An arginine on one helix of the Death on curing protein from Eubacteriales marks the edge of the site considered here. Beyond it lies a largely hydrophobic helical surface, bordered by a loop. The binder was a 122-residue nanobody, numbered sequentially along its chain and not by an antibody scheme.

Target: MITLTKDQIIMLHEAIYERYGGALGVLNEGMLDSALQAPFQTFGGEELYPETKDKIIRLAYGLIKNHSFRDGNKRIGALVLLTLLEINGYHVNASNEEFVDIIMGIAASEKDDEDLKKWVEKHIGS

Starting nanobody: QVQLVESGGGLVQPGGSLRLSCAASGFTIRDALMGWYRQAPGKQRELVARFYDDVLRIYADSVKGRFTISGDNAKNTVYLQMNSLKPEDTAVYYCNALVLPWEYKGDEFDYWGQGTQVTVSS

Computed backbone of the complex, before any changes:
């Protein structure tokens, strides 16, 4: 899996803040660390997210939901989702409206990580 | 509206160098994740390099140390400097832009250029 480091994610969030507004900074570093670690969790010696796309989905979900940053959590989650899918060989085929709708639904707690997984599987193609 | 135009491809001998350019219009490259992909005949498209301002540079392992991605915000252009070229680098090279939906009001967020041919042959 080609991935982004914690520092890269923080720097991307800072770039979003500088250009599009919002409160700067990490609100809860422990929650950021939790979002970064969740994709690699195991149970009974088995990975909970064995496939690359499932790790990406779990990371993006955690960035949106964990309130790691003071502001811009849905934007950084969306950016990380698209970036990681593309650099790992998944092409996302969706309109802007379809993409904004799933991200906003997750941020509003109207949709969960299974909904994101279904959305991604429906919209990735090669 | 959005366009990505690649240039700088051509025929070069092994060990040679080329510089690819991707001129963007319809958006500002600072607002997008820019990148280069390549596709050799009969193979799947693969990532070469990804770029976001001065924050992010990612390279495929096969090109690390030989290729450098960079940007010029004043010219709205991204470059791929390719050094120590090998026959295995022969491919069509495509510029790609991921333009975030909240910051751009277009219908799509993922844009591709038409490609430029790079041929490394003795």
């Amino acid at each position: 899996m080609i991935t982004l480091t914690k520092d890269q994610i923080i720097m991307l969030h800072e770039a979003i803040y500088e250009r599009y507004g919002g409160a700067l900074g990490v609100l809860n570093e422990g929650m950021l660390d939790s979002a970064l670690q969740a994709p690699f969790q195991t149970f009974g010696g088995e990975e909970l997210y064995p496939e690359t796309k499932d790790k990406i989905i779990r990371l993006a979900y955690g960035l949106i939901k964990n309130h790691s940053f003071r502001d811009g959590n849905k934007r950084i989650g969306a950016l990380v989702l698209l970036t990681l899918l593309e650099i790992n060989g998944y092409h996302v085929n969706a309109s802007n409206e379809e993409f904004v709708d799933i991200i906003m639904g997750i941020a509003a707690s109207e949709k969960d990580d299974e909904d994101l997984k279904k959305w991604v599987e429906k919209h990735i193609g090669s | 509206q959005v366009q990505l135009v690649e240039s700088g491809g051509g025929l070069v001998q092994p060990g040679g160098s080329l510089r690819l350019s991707c001129a963007a219009s319809g958006f500002t490259i600072r607002d997008a994740l820019m990148g280069w992909y390549r596709q050799a005949p009969g193979k799947q498209r693969e990532l070469v390099a990804r770029f976001y301002d001065d924050v992010l540079r990612i390279y495929a392992d096969s090109v690390k140390g030989r290729f450098t991605i960079s940007g010029d915000n004043a010219k709205n252009t991204v470059y791929l400097q390719m050094n120590s070229l090998k026959p295995e680098d022969t491919a069509v090279y495509y510029c790609n832009a991921l333009v975030l939906p909240w910051e751009y009001k277009g219908d799509e967020f993922d844009y591709w250029g038409q490609g430029t041919q790079v041929t490394v042959s003795s």

The structures and every change in binding came from prediction, and none was measured. At the start, CDR1 faced that arginine, the target's Arg19, while CDR2 covered the target's Met11, Leu12 and Ala15. CDR3 stretched from the target's Tyr20 and Arg75 to the loop running from His91 to Ser95. Each trial was made from, and compared with, the best design so far, called the reference.

The first trial put histidine in place of Lys105 and aspartate in place of Gly106, both in CDR3, and computed binding went down. Lys105 had only grazed the target's Asn96, and histidine found no steady partner. Gly106 had made a backbone hydrogen bond to Asn96, which disappeared with aspartate, as did the packing of the binder's Pro101 on that residue. The loop may need glycine's flexibility here, although the substitutions were not tested separately. Neither was kept.

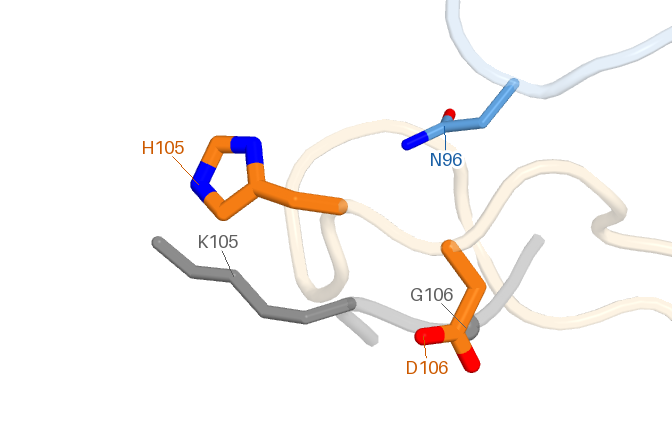
Aspartate in place of Gly106 and histidine in place of Lys105 near the target's Asn96, with old side chains gray, new ones orange and target residues blue. In every panel, a dashed line is a polar contact in that particular model; the text counts only contacts that most of the models share.

With tyrosine in place of Asp107 in CDR3, the modelled interface was about as good as before. Both residues bonded to the target's Asn96 backbone to backbone, which asks little of the side chain. The binder's Gly106 lost its hydrogen bond, while Trp102 gained packing on the target's Lys74. The reference stood.

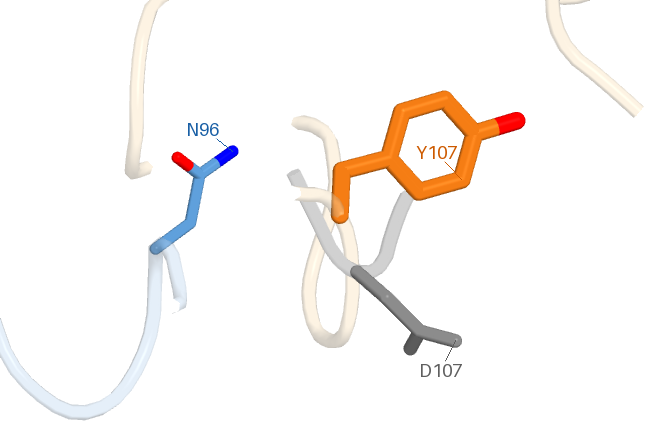
Tyrosine in place of Asp107, beside the target's Asn96.

Valine in place of Glu103, also in CDR3, left computed binding essentially level. The glutamate's salt bridge with the target's Arg75 was lost, but valine still packed on Tyr20. That bridge apparently added little, perhaps because pairing charges barely repays the cost of taking them out of water. Valine was not adopted.

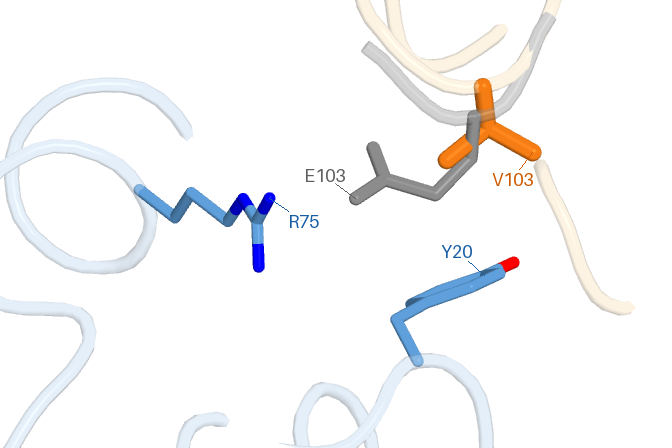
Valine in place of Glu103, with the target's Tyr20 and Arg75.

The next trial combined aspartate in place of Tyr52 in CDR2 with tyrosine in place of Asp107. The modelled interface deteriorated sharply, and the pair was dropped. The nanobody could no longer be placed reliably, so there were no new contacts to read. Since Tyr107 alone had been neutral, position 52 was the likely cause. Its ring had rested on the target's Leu12 and Ala15, a nonpolar surface poorly suited to a short, charged side chain.

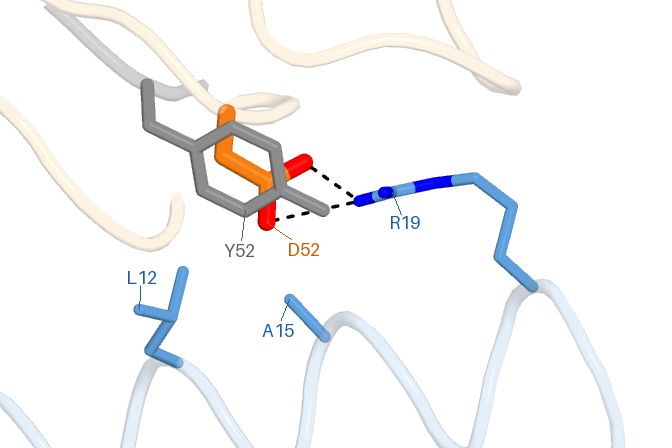
Aspartate in place of Tyr52, with the target's Leu12, Ala15 and Arg19.

Asparagine in place of Asp107 made no appreciable difference to computed binding and was not retained. The main-chain bond to the target's Asn96 survived again, though the binder's Pro101 stopped packing there. Acidic, aromatic and amide side chains had all served about equally at position 107.

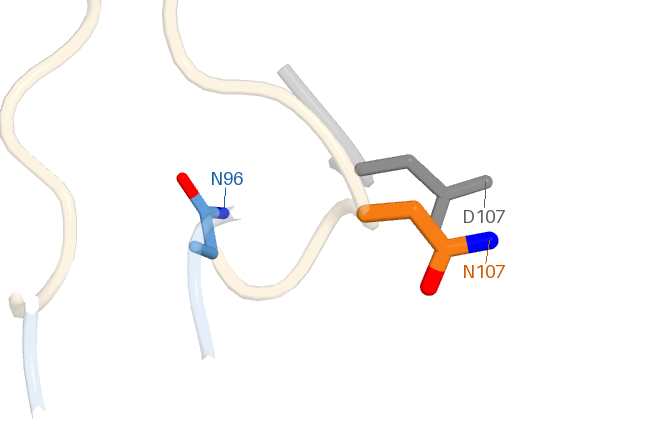
Asparagine in place of Asp107, next to the target's Asn96.

When CDR1 received aspartate in place of Thr28, computed binding went up. Threonine had no lasting contact with the target, whereas aspartate lay against Arg19 and formed a salt bridge with it. The binder's Asp31, already paired with that arginine, also gained packing on the target's Tyr20. Additional negative charge plausibly suited an arginine that had the binder's own Arg30 close by. This design became the reference.

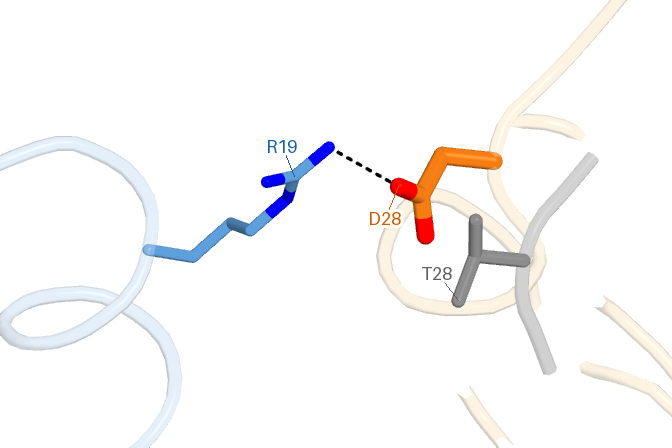
Aspartate in place of Thr28, with the target's Arg19.

Glutamate in place of Asp31 in CDR1, together with glutamate in place of Asp110 in CDR3, made the modelled interface deteriorate. Glu31 still packed on the target's Arg19 but lost the salt bridge and the contacts with Tyr20, and the binder's Asp28 lost its bridge too. Glu110 kept a hydrogen bond to the target's His91 but no longer packed on it. Both charges were unchanged, so the extra length probably spoiled the fit, most visibly in CDR1. The reference kept both aspartates.

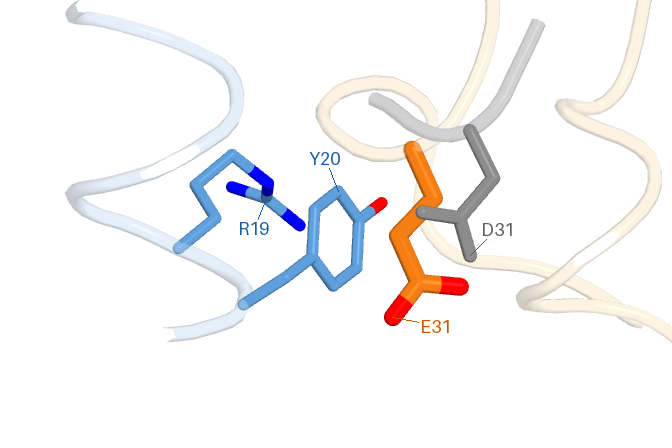
Glutamate in place of Asp31, with the target's Arg19 and Tyr20.

Computed binding went down with isoleucine in place of the binder's own Asn96 and serine in place of Asp110. That CDR3 asparagine had only brushed the target's His91, and isoleucine made no consistent contact. Serine gave up the aspartate's hydrogen bond and packing on His91 for a faint touch on Val92. Losing that hold may have mattered, but so may a change in the base of CDR3. Both substitutions were discarded.

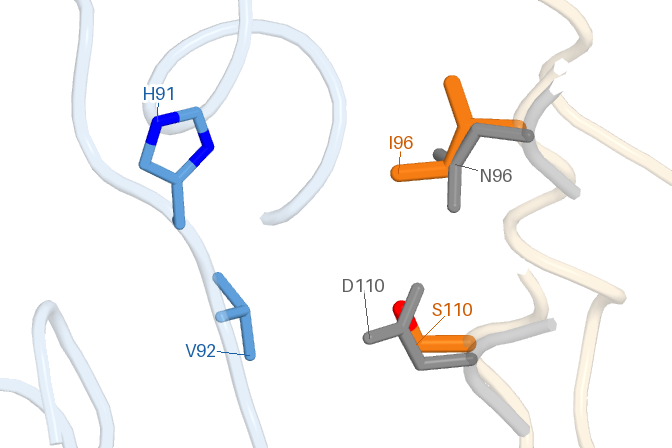
Serine in place of Asp110 and isoleucine in place of the binder's Asn96, near the target's His91 and Val92.

With isoleucine in place of Leu98 and serine in place of Glu103, both in CDR3, the modelled interface improved. Isoleucine packed on the target's Glu86 as leucine had. Serine, like valine earlier, stayed against Tyr20 without the Arg75 salt bridge. The binder's Trp102 gained packing on Tyr20, while its Arg50 lost packing on Glu86. These small shifts do not clearly explain the gain or assign it to either substitution. Both entered the reference.

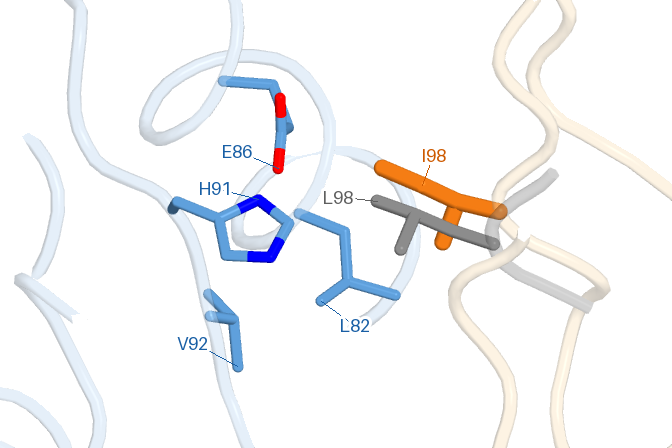
Isoleucine in place of Leu98, with the target's Leu82, Glu86, His91 and Val92.

Methionine in place of Phe109 and asparagine in place of Asp110 were then tried together in CDR3, and computed binding went up. Methionine retained the packing on the target's Leu82, Ala94, Asn96 and Phe99, let go of Val92 and Ser95, and added a backbone-to-backbone hydrogen bond with Ala94. Asparagine traded the bond to His91 for one to the backbone of Val92, and removed a negative charge near the target's Glu86. Closer pairing with the loop and less repulsion could both have helped. The pair was carried forward.

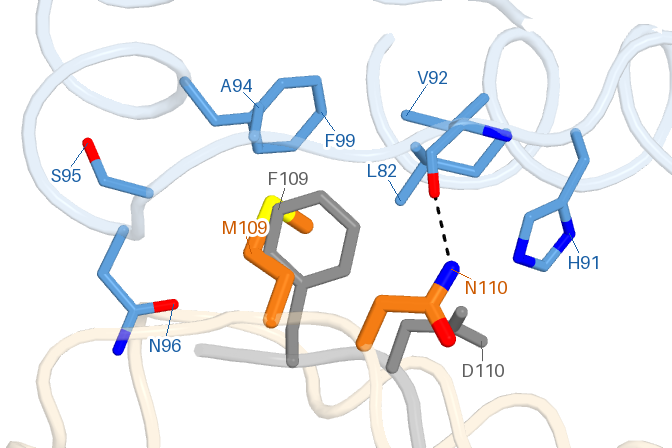
Methionine in place of Phe109 and asparagine in place of Asp110, among target residues including Leu82, Val92, Ala94 and Phe99.

Threonine in place of Asp28, along with glycine in place of Pro101 in CDR3, sent computed binding down. The reversion removed position 28's salt bridge with the target's Arg19. Proline had packed on the target's Asn96, Phe99 and Val100, whereas glycine scarcely reached that patch and probably loosened the loop. Undoing the earlier gain at 28 might alone explain the result, so proline's worth remained uncertain. The reference was unchanged.

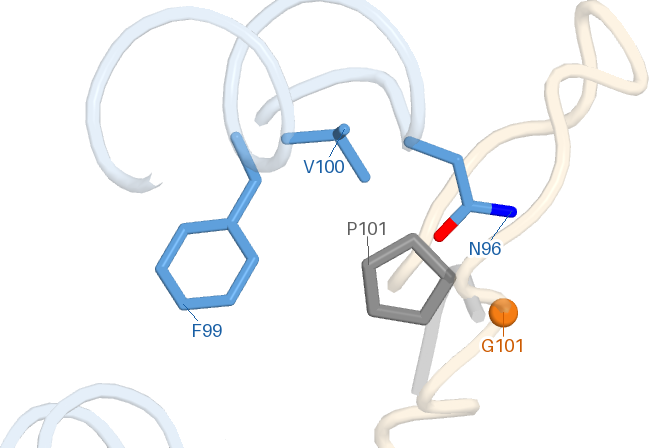
Glycine in place of Pro101, with the target's Asn96, Phe99 and Val100.

The modelled interface deteriorated with phenylalanine in place of Asp31. The ring packed on the target's Arg19 and Tyr20 but could supply neither the salt bridge nor the hydrogen bond, and the binder's Asp28 again lost its own bridge. Together with the glutamate result, this suggested that position 31 needs both a negative charge and a short reach. Aspartate stayed.

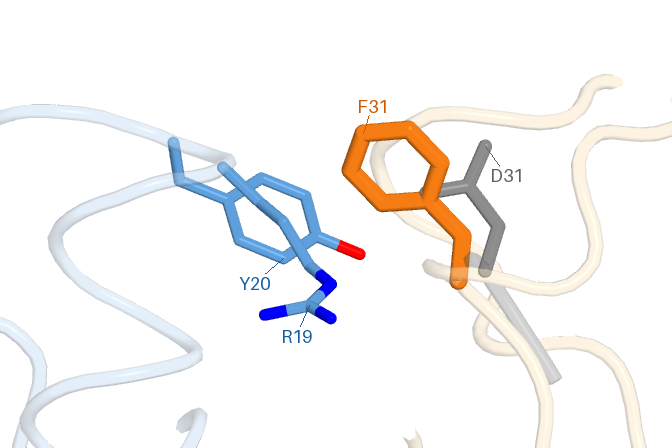
Phenylalanine in place of Asp31, with the target's Arg19 and Tyr20.

Phenylalanine in place of Trp102 in CDR3 held computed binding roughly steady. The smaller ring packed on the same target residues, Tyr20, Arg75 and Ala78, so tryptophan's extra bulk seemed dispensable. The reference nevertheless kept tryptophan.

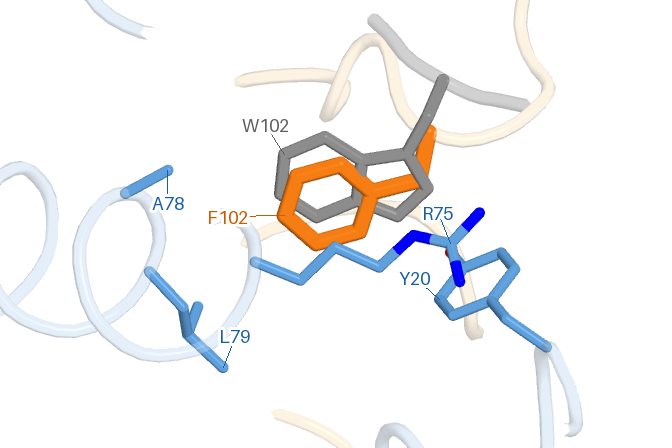
Phenylalanine in place of Trp102, with the target's Tyr20, Arg75, Ala78 and Leu79.

With isoleucine in place of Met109, the modelled interface neither improved nor deteriorated noticeably. Isoleucine no longer reached the target's Leu82, but preserved the backbone bond with Ala94 and the packing on Ala94, Asn96 and Phe99. Either aliphatic side chain appeared adequate, and methionine remained.

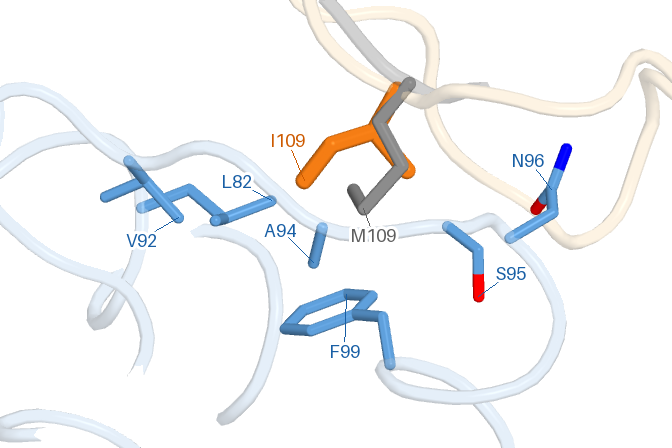
Isoleucine in place of Met109, among target residues including Leu82, Ala94, Asn96 and Phe99.

Threonine in place of Asp28 was paired with proline in place of Tyr104 in CDR3, and computed binding went down. Proline packed on the target's Asn96, which tyrosine had hardly met, but the binder's Pro101 lost its contact there. Position 28 once more forfeited its salt bridge with the target's Arg19, a likely contributor, though proline's own effect was not isolated. Neither substitution was kept.

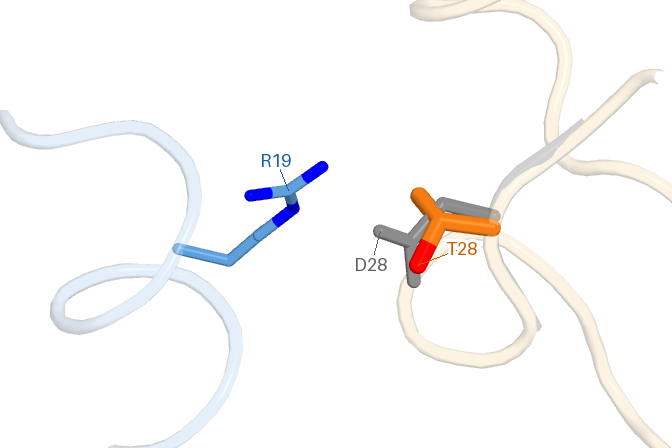
Threonine in place of Asp28, beside the target's Arg19.

The best design overall carried Asp28, Ile98, Ser103, Met109 and Asn110. Its computed binding was far above that of the starting nanobody, and its interface was modelled with confidence.

Final nanobody: QVQLVESGGGLVQPGGSLRLSCAASGFDIRDALMGWYRQAPGKQRELVARFYDDVLRIYADSVKGRFTISGDNAKNTVYLQMNSLKPEDTAVYYCNAIVLPWSYKGDEMNYWGQGTQVTVSS

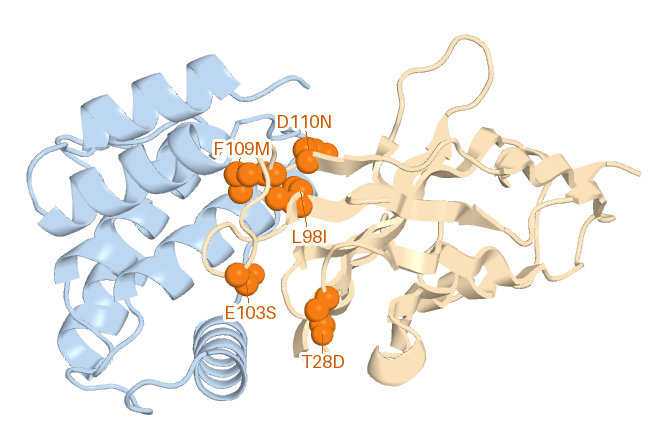
The whole final complex, with the target pale blue, the binder pale orange and side chains that differ from the start as orange spheres.

For this target, the predictions favor aspartates at binder positions 28 and 31, both paired with the target's Arg19, with Asp31 also bonded to Tyr20. They favor covering the nonpolar helices, with Tyr52 on the target's Leu12 and Leu79 and an aromatic residue at 102 against Tyr20, Arg75 and Ala78. Along the target's loop, they favor methionine or isoleucine at 109, bonded through its backbone to Ala94, with neutral Asn110 reaching the backbone of Val92.

Ile98 and Ser103 were favored as a pair, and position 103 did not need a charge. Position 107 tolerated varied side chains while its backbone held the target's Asn96. The predictions argue against aspartate at 52, a longer or aromatic residue at 31, and giving up the charge at 28. Gly106 and Pro101 are worth preserving, though the evidence for each came only from paired substitutions.